# Design review: a minibinder for a DUF2867 domain-containing protein

Target, a DUF2867 domain-containing protein: MIKVISTHLPSKSTLHDRMKTKDFVDCYSVESNLSPRQAANIITDFPGWARLLVSIRNIVTTPFGLLKEGPKTEDQVGFFPVESDTPTELIAGFNDKHLDFRVSVMTLDGHIYLATWVHPNNLLGRLYLKTIMPFHKLISRDALARVHLGSVKV

Starting binder, 79 residues: MDLSKFSLEELIDMLADIATNYFDALDYFNEYGDEELDYLKLNAYIDAIVKAIMDKFAELAYKFFGEKGLKYFYSVFNN

Modelled complex:
């Protein structure tokens, strides 16, 4: 049975080092024996419907100057530049003028933890974050469902 | 299912409902105890809703900006 749980950011995560009092953080976990990078590749390989939602978002947000994609780097998971990659935690993401964000993919006690940190830099960033919250939840839960299914096949 | 009969607001609410109740929705498709099949069925349903949402935004683009608006809207998807 696929069991994705909403939970707290593990204390061992290095995301704690960047969090500020007004920042958004959430965390989901699923049972999996994948490495952080294996899980991150599955997580960021969005299904077609999620890519369509991103395209609609890009159309709506282009007049407001939101970035469509992050900076080019040599090491990426999906569209996200990798910031750090350790045996237990991979962190990826980038900064934008409206909001900064990172995702953390961590292994702990036979589980994969997917955490998202967002620091809104202005009012448009806060409004955007509030607007996309249901879709973020859907994408996060779908992503960890796919991590679980990928673990069973390994 | 004919999702074209629903409004944009209704379609967005349907997605939000799935987002909130994801595992109840997954259990709804659990007919054969095959978790991969359950996931694929739920994903097909989400995909249909999102495509219907896309169609509603295309209608708005045409309504307000005519064929130029519609052409711009679809240009985002044809790269």
């Amino acid at each position: 049975m696929i069991k994705v749980i909403s939970t707290h950011l593990p204390s061992k995560s290095t995301l704690h080092d960047r969090m500020k009092t007004k920042d958004f953080v959430d965390c989901y976990s699923v049972e999996s024996n994948l490495s952080p990078r294996q899980a991150a590749n599955i997580i960021t390989d969005f299904p077609g419907w999620a890519r369509l939602l991103v395209s609609i978002r890009n159309i709506v947000t282009t007049p407001f100057g939101l970035l469509k994609e992050g900076p080019k780097t040599e090491d990426q998971v999906g569209f996200f530049p990798v910031e750090s990659d350790t045996p237990t935690e991979l962190i990826a993401g980038f900064n934008d003028k409206h909001l900064d964000f990172r995702v953390s993919v961590m292994t702990l006690d036979g589980h994969i933890y997917l955490a998202t940190w967002v620091h809104p830099n202005n009012l448009l960033g806060r409004l955007y974050l509030k607007t996309i919250m249901p879709f973020h939840k859907l994408i996060s839960r779908d992503a960890l469902a796919r991590v679980h299914l990928g673990s069973v096949k390994v | 299912m004919d999702l074209s009969k629903f409004s944009l607001e209704e379609l967005i609410d349907m997605l939000a409902d799935i987002a909130t109740n994801y595992f109840d929705a997954l259990d709804y498709f659990n007919e054969y105890g095959d978790e991969e099949l359950d996931y694929l069925k739920l994903n097909a349903y989400i995909d249909a809703i999102v495509k219907a949402i896309m169609d509603k935004f295309a209608e708005l683009a045409y309504k307000f900006f005519g064929e130029k608006g519609l052409k711009y809207f679809y240009s985002v998807f044809n790269n």

The site was mostly helical. Target Trp49, Leu52, Leu53, Ile56 and Ile59 formed a hydrophobic ridge beside a helix carrying target Phe135, Leu138 and the charged Lys137, Arg141 and Asp142. The target's N-terminal loop, Met1 to Val4, bordered one end. All structures and binding effects below were computed rather than measured, and may be mistaken.

Each round was compared with the parent, the best design up to that point. Residues belong to the binder unless marked as the target's.

## The ends of the site and the hydrophobic ridge

Round 1 combined Ile18→Val + Phe73→Ile + Val76→Leu. Ile18 in helix 1 had grazed target Leu138, while Phe73 and Val76 in helix 4 had rested on target Ile59, with Val76 also meeting target Ser55. Predicted binding was weaker than the parent's. Ile73 made no steady contact, Leu76 kept only target Ile59, and Met54 replaced Phe57 against target Ile56. Poorer coverage of the ridge may have been responsible, though no substitution was isolated.

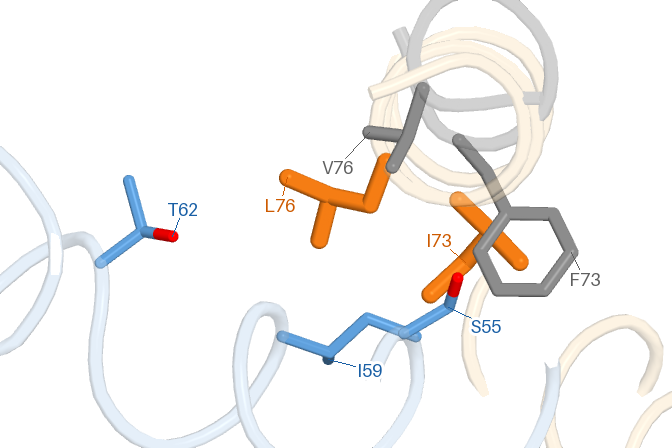
Val76→Leu and Phe73→Ile near target Ser55, Ile59 and Thr62, with old side chains gray, new ones orange and target residues blue. Here and below, any dashes link polar atoms that lie close in one sampled model; only those that persist from model to model count as bonds in the text.

Round 2 made Glu35→Asp in helix 3. The glutamate had hydrogen-bonded to target His148 and the target Met1 backbone, and lain against target Ile2 and Leu149. The substitution left a binder predicted to be about equally good, and was not kept. Aspartate lost target His148 and Leu149 but bonded to the backbone of both target Met1 and Ile2, which perhaps compensated. Asn43 also lost its hydrogen bonds to the target.

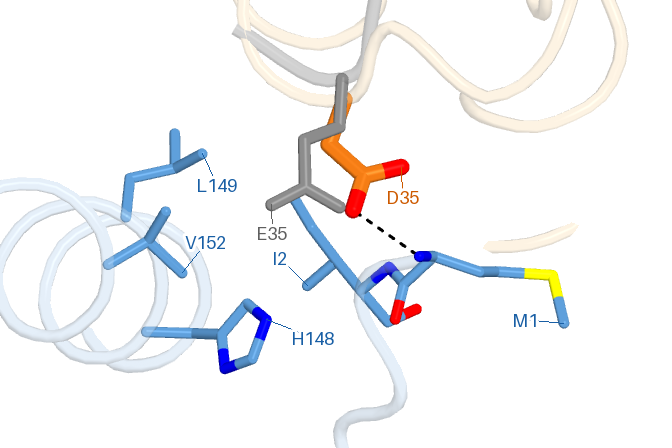
Glu35→Asp beside target Met1, Ile2, His148 and Leu149.

Round 3 tried Val50→Asn in helix 3, where valine had nestled among target Trp49, Leu52 and Leu53. According to the prediction, the variant bound far worse than the parent. It could not be placed reliably, probably because burying an amide among hydrophobic side chains costs hydrogen bonds to water.

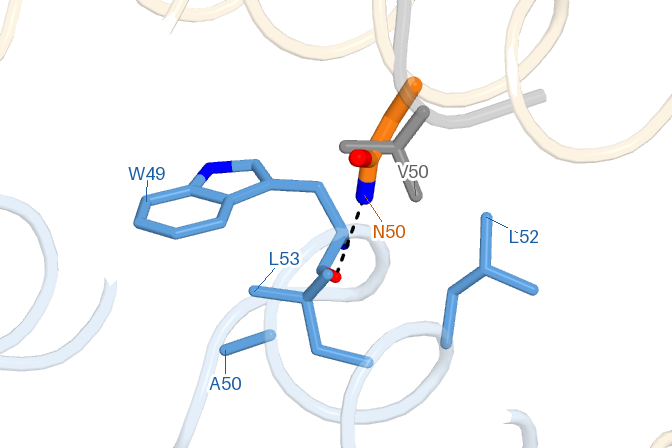
Val50→Asn among target Trp49, Leu52 and Leu53.

## The central helix and its border with the N-terminus

Round 4 introduced Ala19→Leu in helix 1. Alanine had touched target Leu138, with its backbone hydrogen-bonded to target Arg141. Introducing leucine sharply decreased predicted affinity. No dependable binding geometry emerged, suggesting that the helices approached too closely here for a larger side chain.

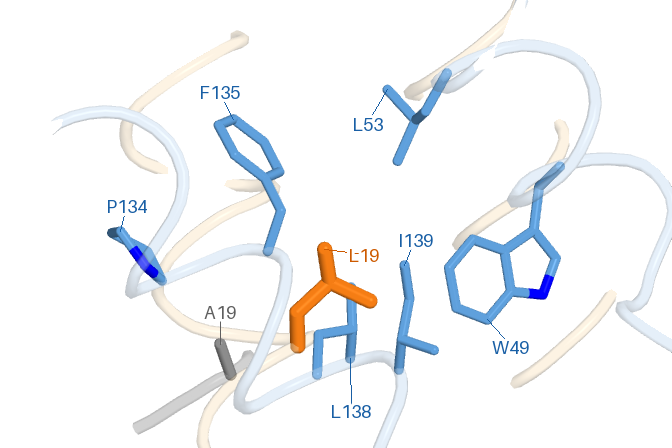
Ala19→Leu overlaid on the parent's pose, near target Trp49, Phe135 and Leu138.

Round 5 tested Glu35→His, replacing the glutamate that spanned the target's N-terminus and its His148 and Leu149. In the model, this appeared to compromise binding. Histidine contacted only target Met1 and Ile2, keeping the backbone bond to the former. Aspartate had given up the same helix contacts without evident cost, so the difference may lie in its negative charge or its additional backbone bond.

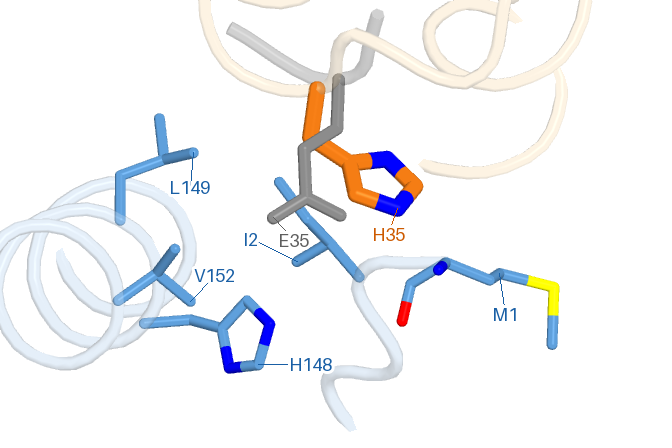
Glu35→His beside target Met1, Ile2 and His148.

Round 6 combined Ala19→Leu + Glu35→Trp + Phe73→Asp, at positions that had met the target's Leu138, N-terminus and Ile59, respectively. Computed binding was far weaker than the parent's, and the placement was uncertain. Leu19 had been enough for such a loss alone, so little could be learned about its companions.

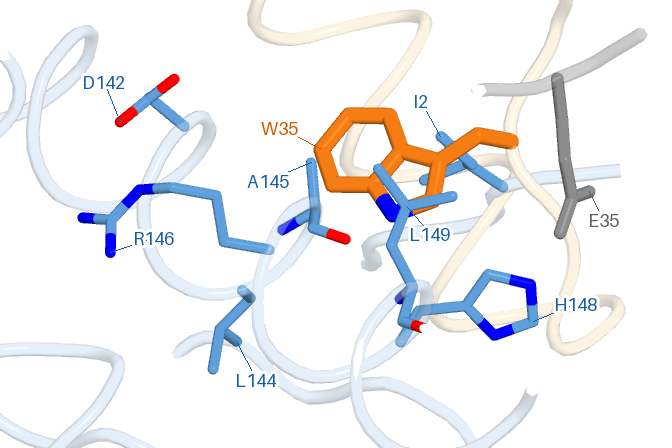
Glu35→Trp overlaid on the parent's pose, near target Ile2, His148 and Leu149.

Round 7 put Ala19→Met at the contact with target Leu138 and Arg141. This left a much weaker binder in the prediction, with no trustworthy pose. Flexible methionine fared like branched leucine, supporting the inference that size was the obstacle.

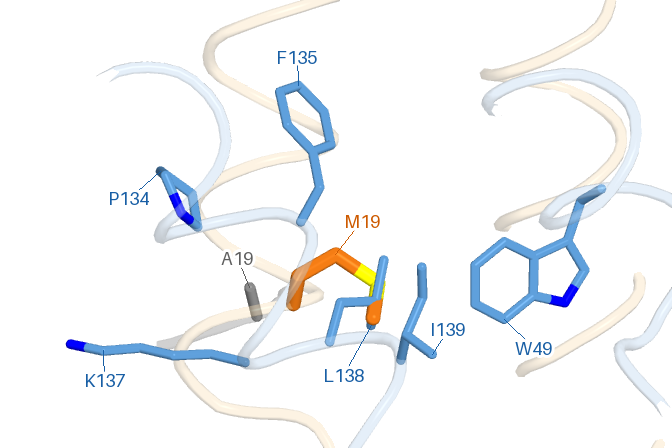
Ala19→Met overlaid on the parent's pose, near target Phe135, Lys137 and Leu138.

Round 8 made Phe23→Ile + Glu35→Arg + Phe77→His. Phe23 in helix 2 had touched target Val4, Glu35 the target's N-terminus, and Phe77 in helix 4 target Leu52, Ser55 and Ile59. The variant was predicted to bind far worse than the parent. Its contacts could not be established, and charge reversal at position 35 was only one possible cause.

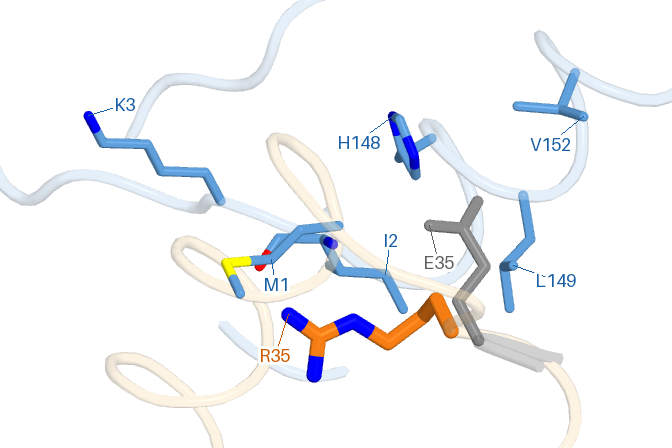
Glu35→Arg overlaid on the parent's pose, near target Met1, Lys3 and His148.

Round 9 changed helix 3 with Glu35→Met + Asn43→Leu + Ile46→Tyr. Glu35 had bonded to target Met1 and His148, and Asn43 to target Trp49 and Asp142, while Ile46 had sat against target Trp49 and Leu138. Introducing the set greatly decreased modelled affinity. No reliable complex resulted, and either lost hydrogen bonds or crowding by tyrosine could have contributed.

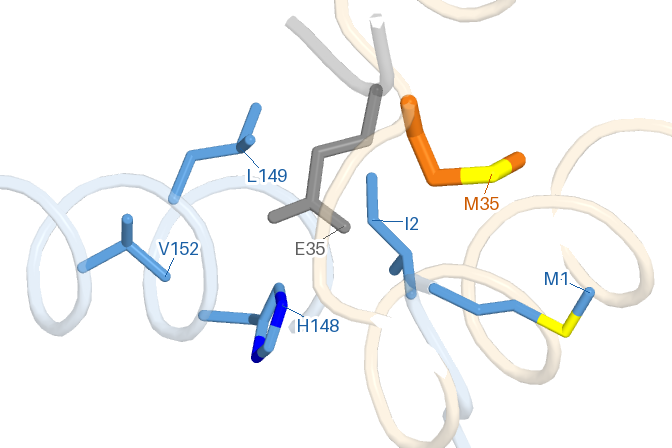
Glu35→Met overlaid on the parent's pose, near target Met1, Ile2 and His148.

Round 10 tried Leu15→Phe + Glu35→Leu + Phe57→Arg. Leu15 in helix 1 had contacted target Leu53, Phe135 and Leu138, Glu35 the target's N-terminus, and Phe57 in helix 3 target Ile56. Together they appeared to compromise predicted binding severely, leaving the geometry unresolved. Extra central bulk, a lost carboxylate and a charge facing the ridge were all plausible causes.

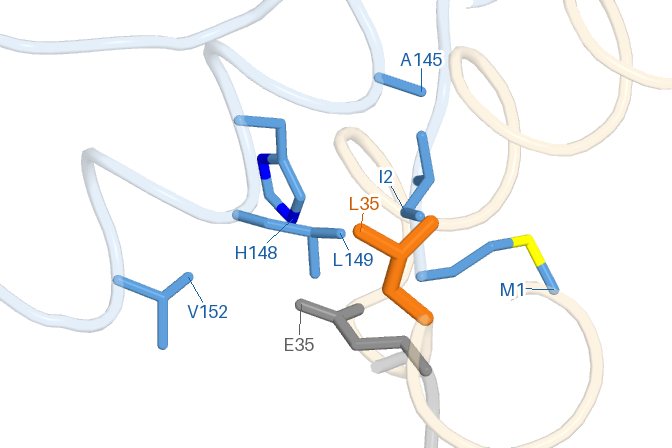
Glu35→Leu overlaid on the parent's pose, near target Ile2, His148 and Leu149.

Round 11 made Tyr39→Ala in helix 3. Tyrosine had lain along target Asp142, Ala145, Arg146 and Leu149, hydrogen-bonding to the aspartate. Predicted binding was far weaker than the parent's, with no credible placement. A methyl group could replace neither the ring's surface nor its hydroxyl, so the tyrosine probably served as an anchor.

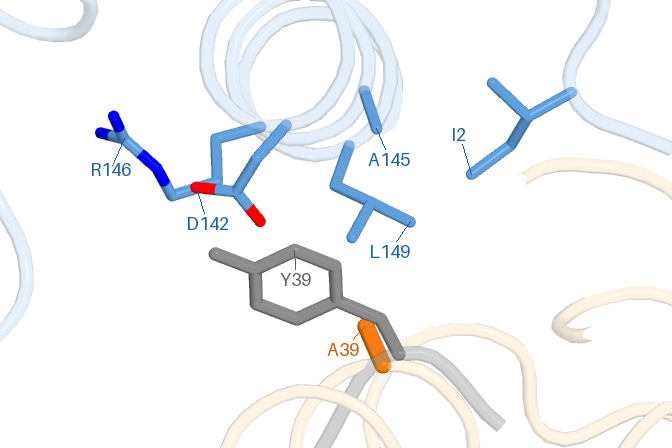
Tyr39→Ala opposite target Asp142, Ala145, Arg146 and Leu149.

Round 12 tested Asn43→Tyr, replacing the amide that had linked target Trp49 and Asp142. This left the binder much weaker by prediction. Its position on the target was uncertain, but the ring may have been too large for the space. The starting design remained the parent.

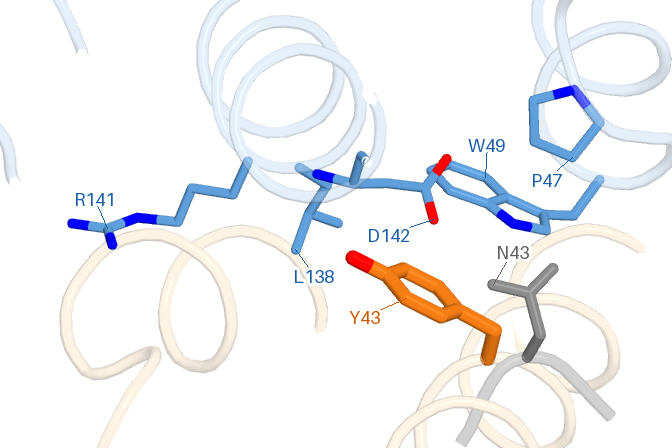
Asn43→Tyr near target Trp49, Leu138 and Asp142.

## The N-terminal loop and helix 2

Round 13 introduced Phe23→Asn, where the ring had leaned on target Val4. According to the prediction, this variant bound far better, and it became the parent. Asn23 lay against target Lys3 and hydrogen-bonded to the target Val4 backbone. Ile12, Ala19 and Tyr22 gained contacts with target Phe135, Lys137 and Val4, respectively, although the bonds from Thr20 to target Arg141 and Asn43 to target Asp142 disappeared. A small amide likely suited the loop's available backbone and let neighboring residues settle closer.

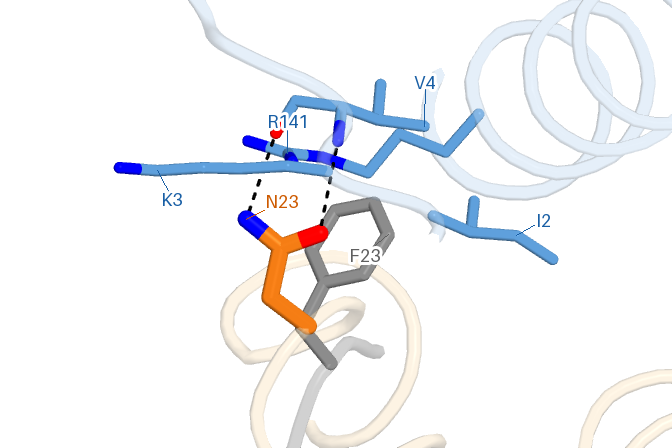
Phe23→Asn beside target Ile2, Lys3, Val4 and Arg141.

Round 14 combined Leu15→Ile + Tyr22→Glu + Phe57→Tyr. Leu15 had touched target Phe135 and Leu138, and Phe57 target Ile56. Tyr22 in helix 2 had spanned target Val4, Leu138, Arg141, Asp142 and Ala145. Introducing these substitutions sharply decreased computed affinity, and no dependable pose remained. Trading a broad ring for a negative charge near target Asp142 was a likely cause, though untested alone.

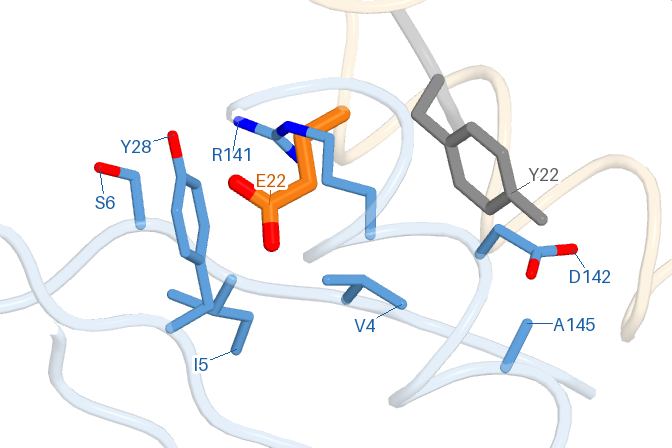
Tyr22→Glu overlaid on the parent's pose, near target Val4, Arg141 and Asp142.

## The rim and the aromatic contacts

Round 15 made Ala16→Tyr + Leu26→Tyr + Phe77→Leu. Ala16 in helix 1 had brushed target Pro134, Leu26 in helix 2 had met target Ile2, and Phe77 had covered target Leu52, Ser55, Ile56 and Ile59. In the model, the set appeared to compromise binding. Both tyrosines engaged their predecessors' partners, but Leu77 scarcely reached the ridge. Ile12, Leu15 and Glu35 lost target Phe135, Leu138 and Leu149, respectively, suggesting a less favorable seating overall.

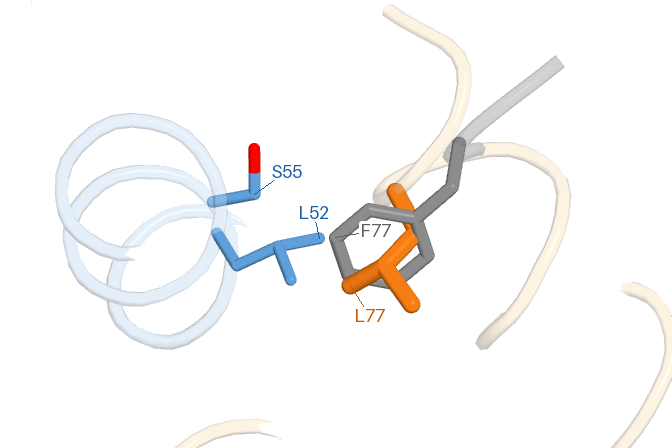
Phe77→Leu near target Leu52 and Ser55, with the parent overlaid on the new pose.

Round 16 tried Thr20→Asp + Glu36→Leu + Phe77→Thr. Thr20 in helix 1 had grazed target Arg141, Glu36 in helix 3 had formed a salt bridge with target Lys153, and Phe77 had covered the ridge. The combination left a binder predicted to be stronger, which became the parent. Asp20 formed a salt bridge with target Lys137, Leu36 met target Leu149, Thr77 kept only target Ser55, and Met54 gained target Ile56. The new charge pair may have helped, but its contribution was not isolated.

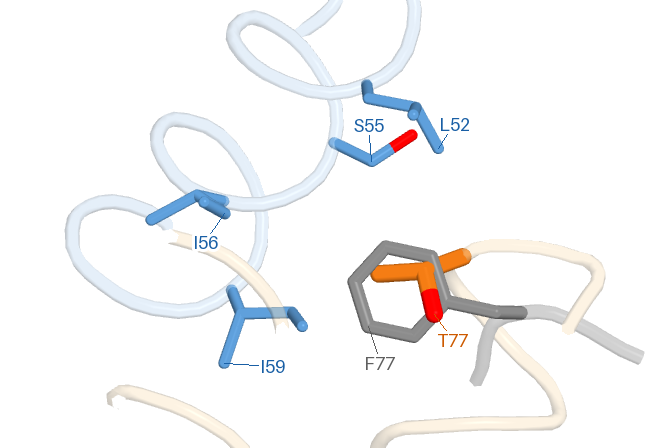
Phe77→Thr opposite target Leu52, Ser55, Ile56 and Ile59.

Round 17 made Leu36→Glu, restoring the original residue where leucine had touched target Leu149. Predicted binding was on par with the parent's, and Leu36 stayed. Glutamate only skimmed target Leu149 and Lys153. The preceding gain therefore probably came from Asp20, Thr77 or both.

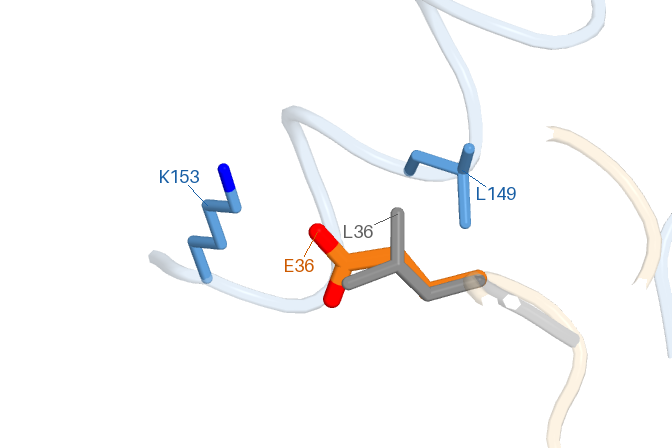
Leu36→Glu near target Leu149 and Lys153.

Round 18 tested Tyr22→Trp, enlarging the ring that had bridged target Val4 and the target helix around Arg141. This left an approximately equal binder in the prediction, and Tyr22 stayed. Tryptophan retained the same partners, while Ile18 gained target Leu138 and Glu35 traded packing against target Leu149 for target Met1. Either aromatic ring seemed able to cover this surface.

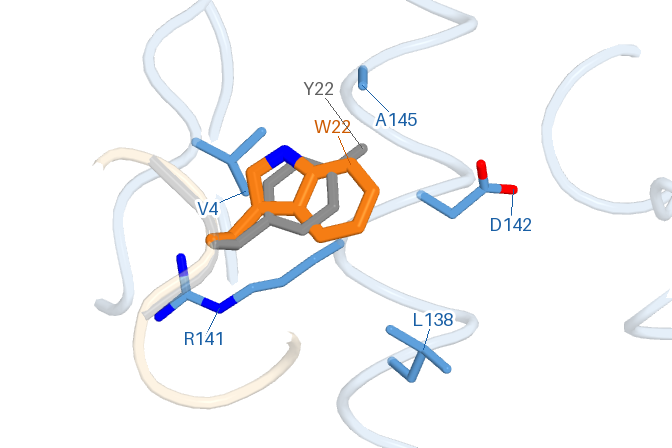
Tyr22→Trp against target Val4, Leu138, Arg141, Asp142 and Ala145.

## The whole interface

The best design came from round 16. It carried Thr20→Asp + Phe23→Asn + Glu36→Leu + Phe77→Thr and was predicted to bind far better than the start, with a confidently modelled interface.

Final binder: MDLSKFSLEELIDMLADIADNYNDALDYFNEYGDELLDYLKLNAYIDAIVKAIMDKFAELAYKFFGEKGLKYFYSVTNN

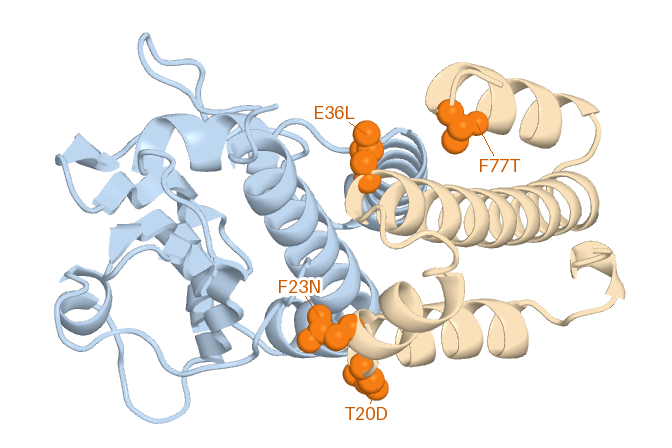
The final complex, with the target pale blue, the binder pale orange and side chains that differ from the start as orange spheres.

The predictions favored a closely fitted center, with small Ala19 against target Leu138, hydrophobic Val50 on the ridge, compact Asn43 beside target Trp49, and Tyr39 along the target helix. Position 22 accepted tyrosine or tryptophan. Leu15, Ile46, Phe57 and Phe73 supplied further hydrophobic contacts, although they were changed only in combinations.

At the target's N-terminal loop, the predictions favored side chains able to bond to backbone: asparagine at 23, the clearest single gain, and either acidic residue at 35. Asp20 opposite target Lys137 was plausibly useful, position 36 took leucine or glutamate, and position 77 did not require a ring in the final context. The changes to avoid were added bulk at 19 or 43, a polar amide at 50, histidine at 35 and removal of the ring at 39.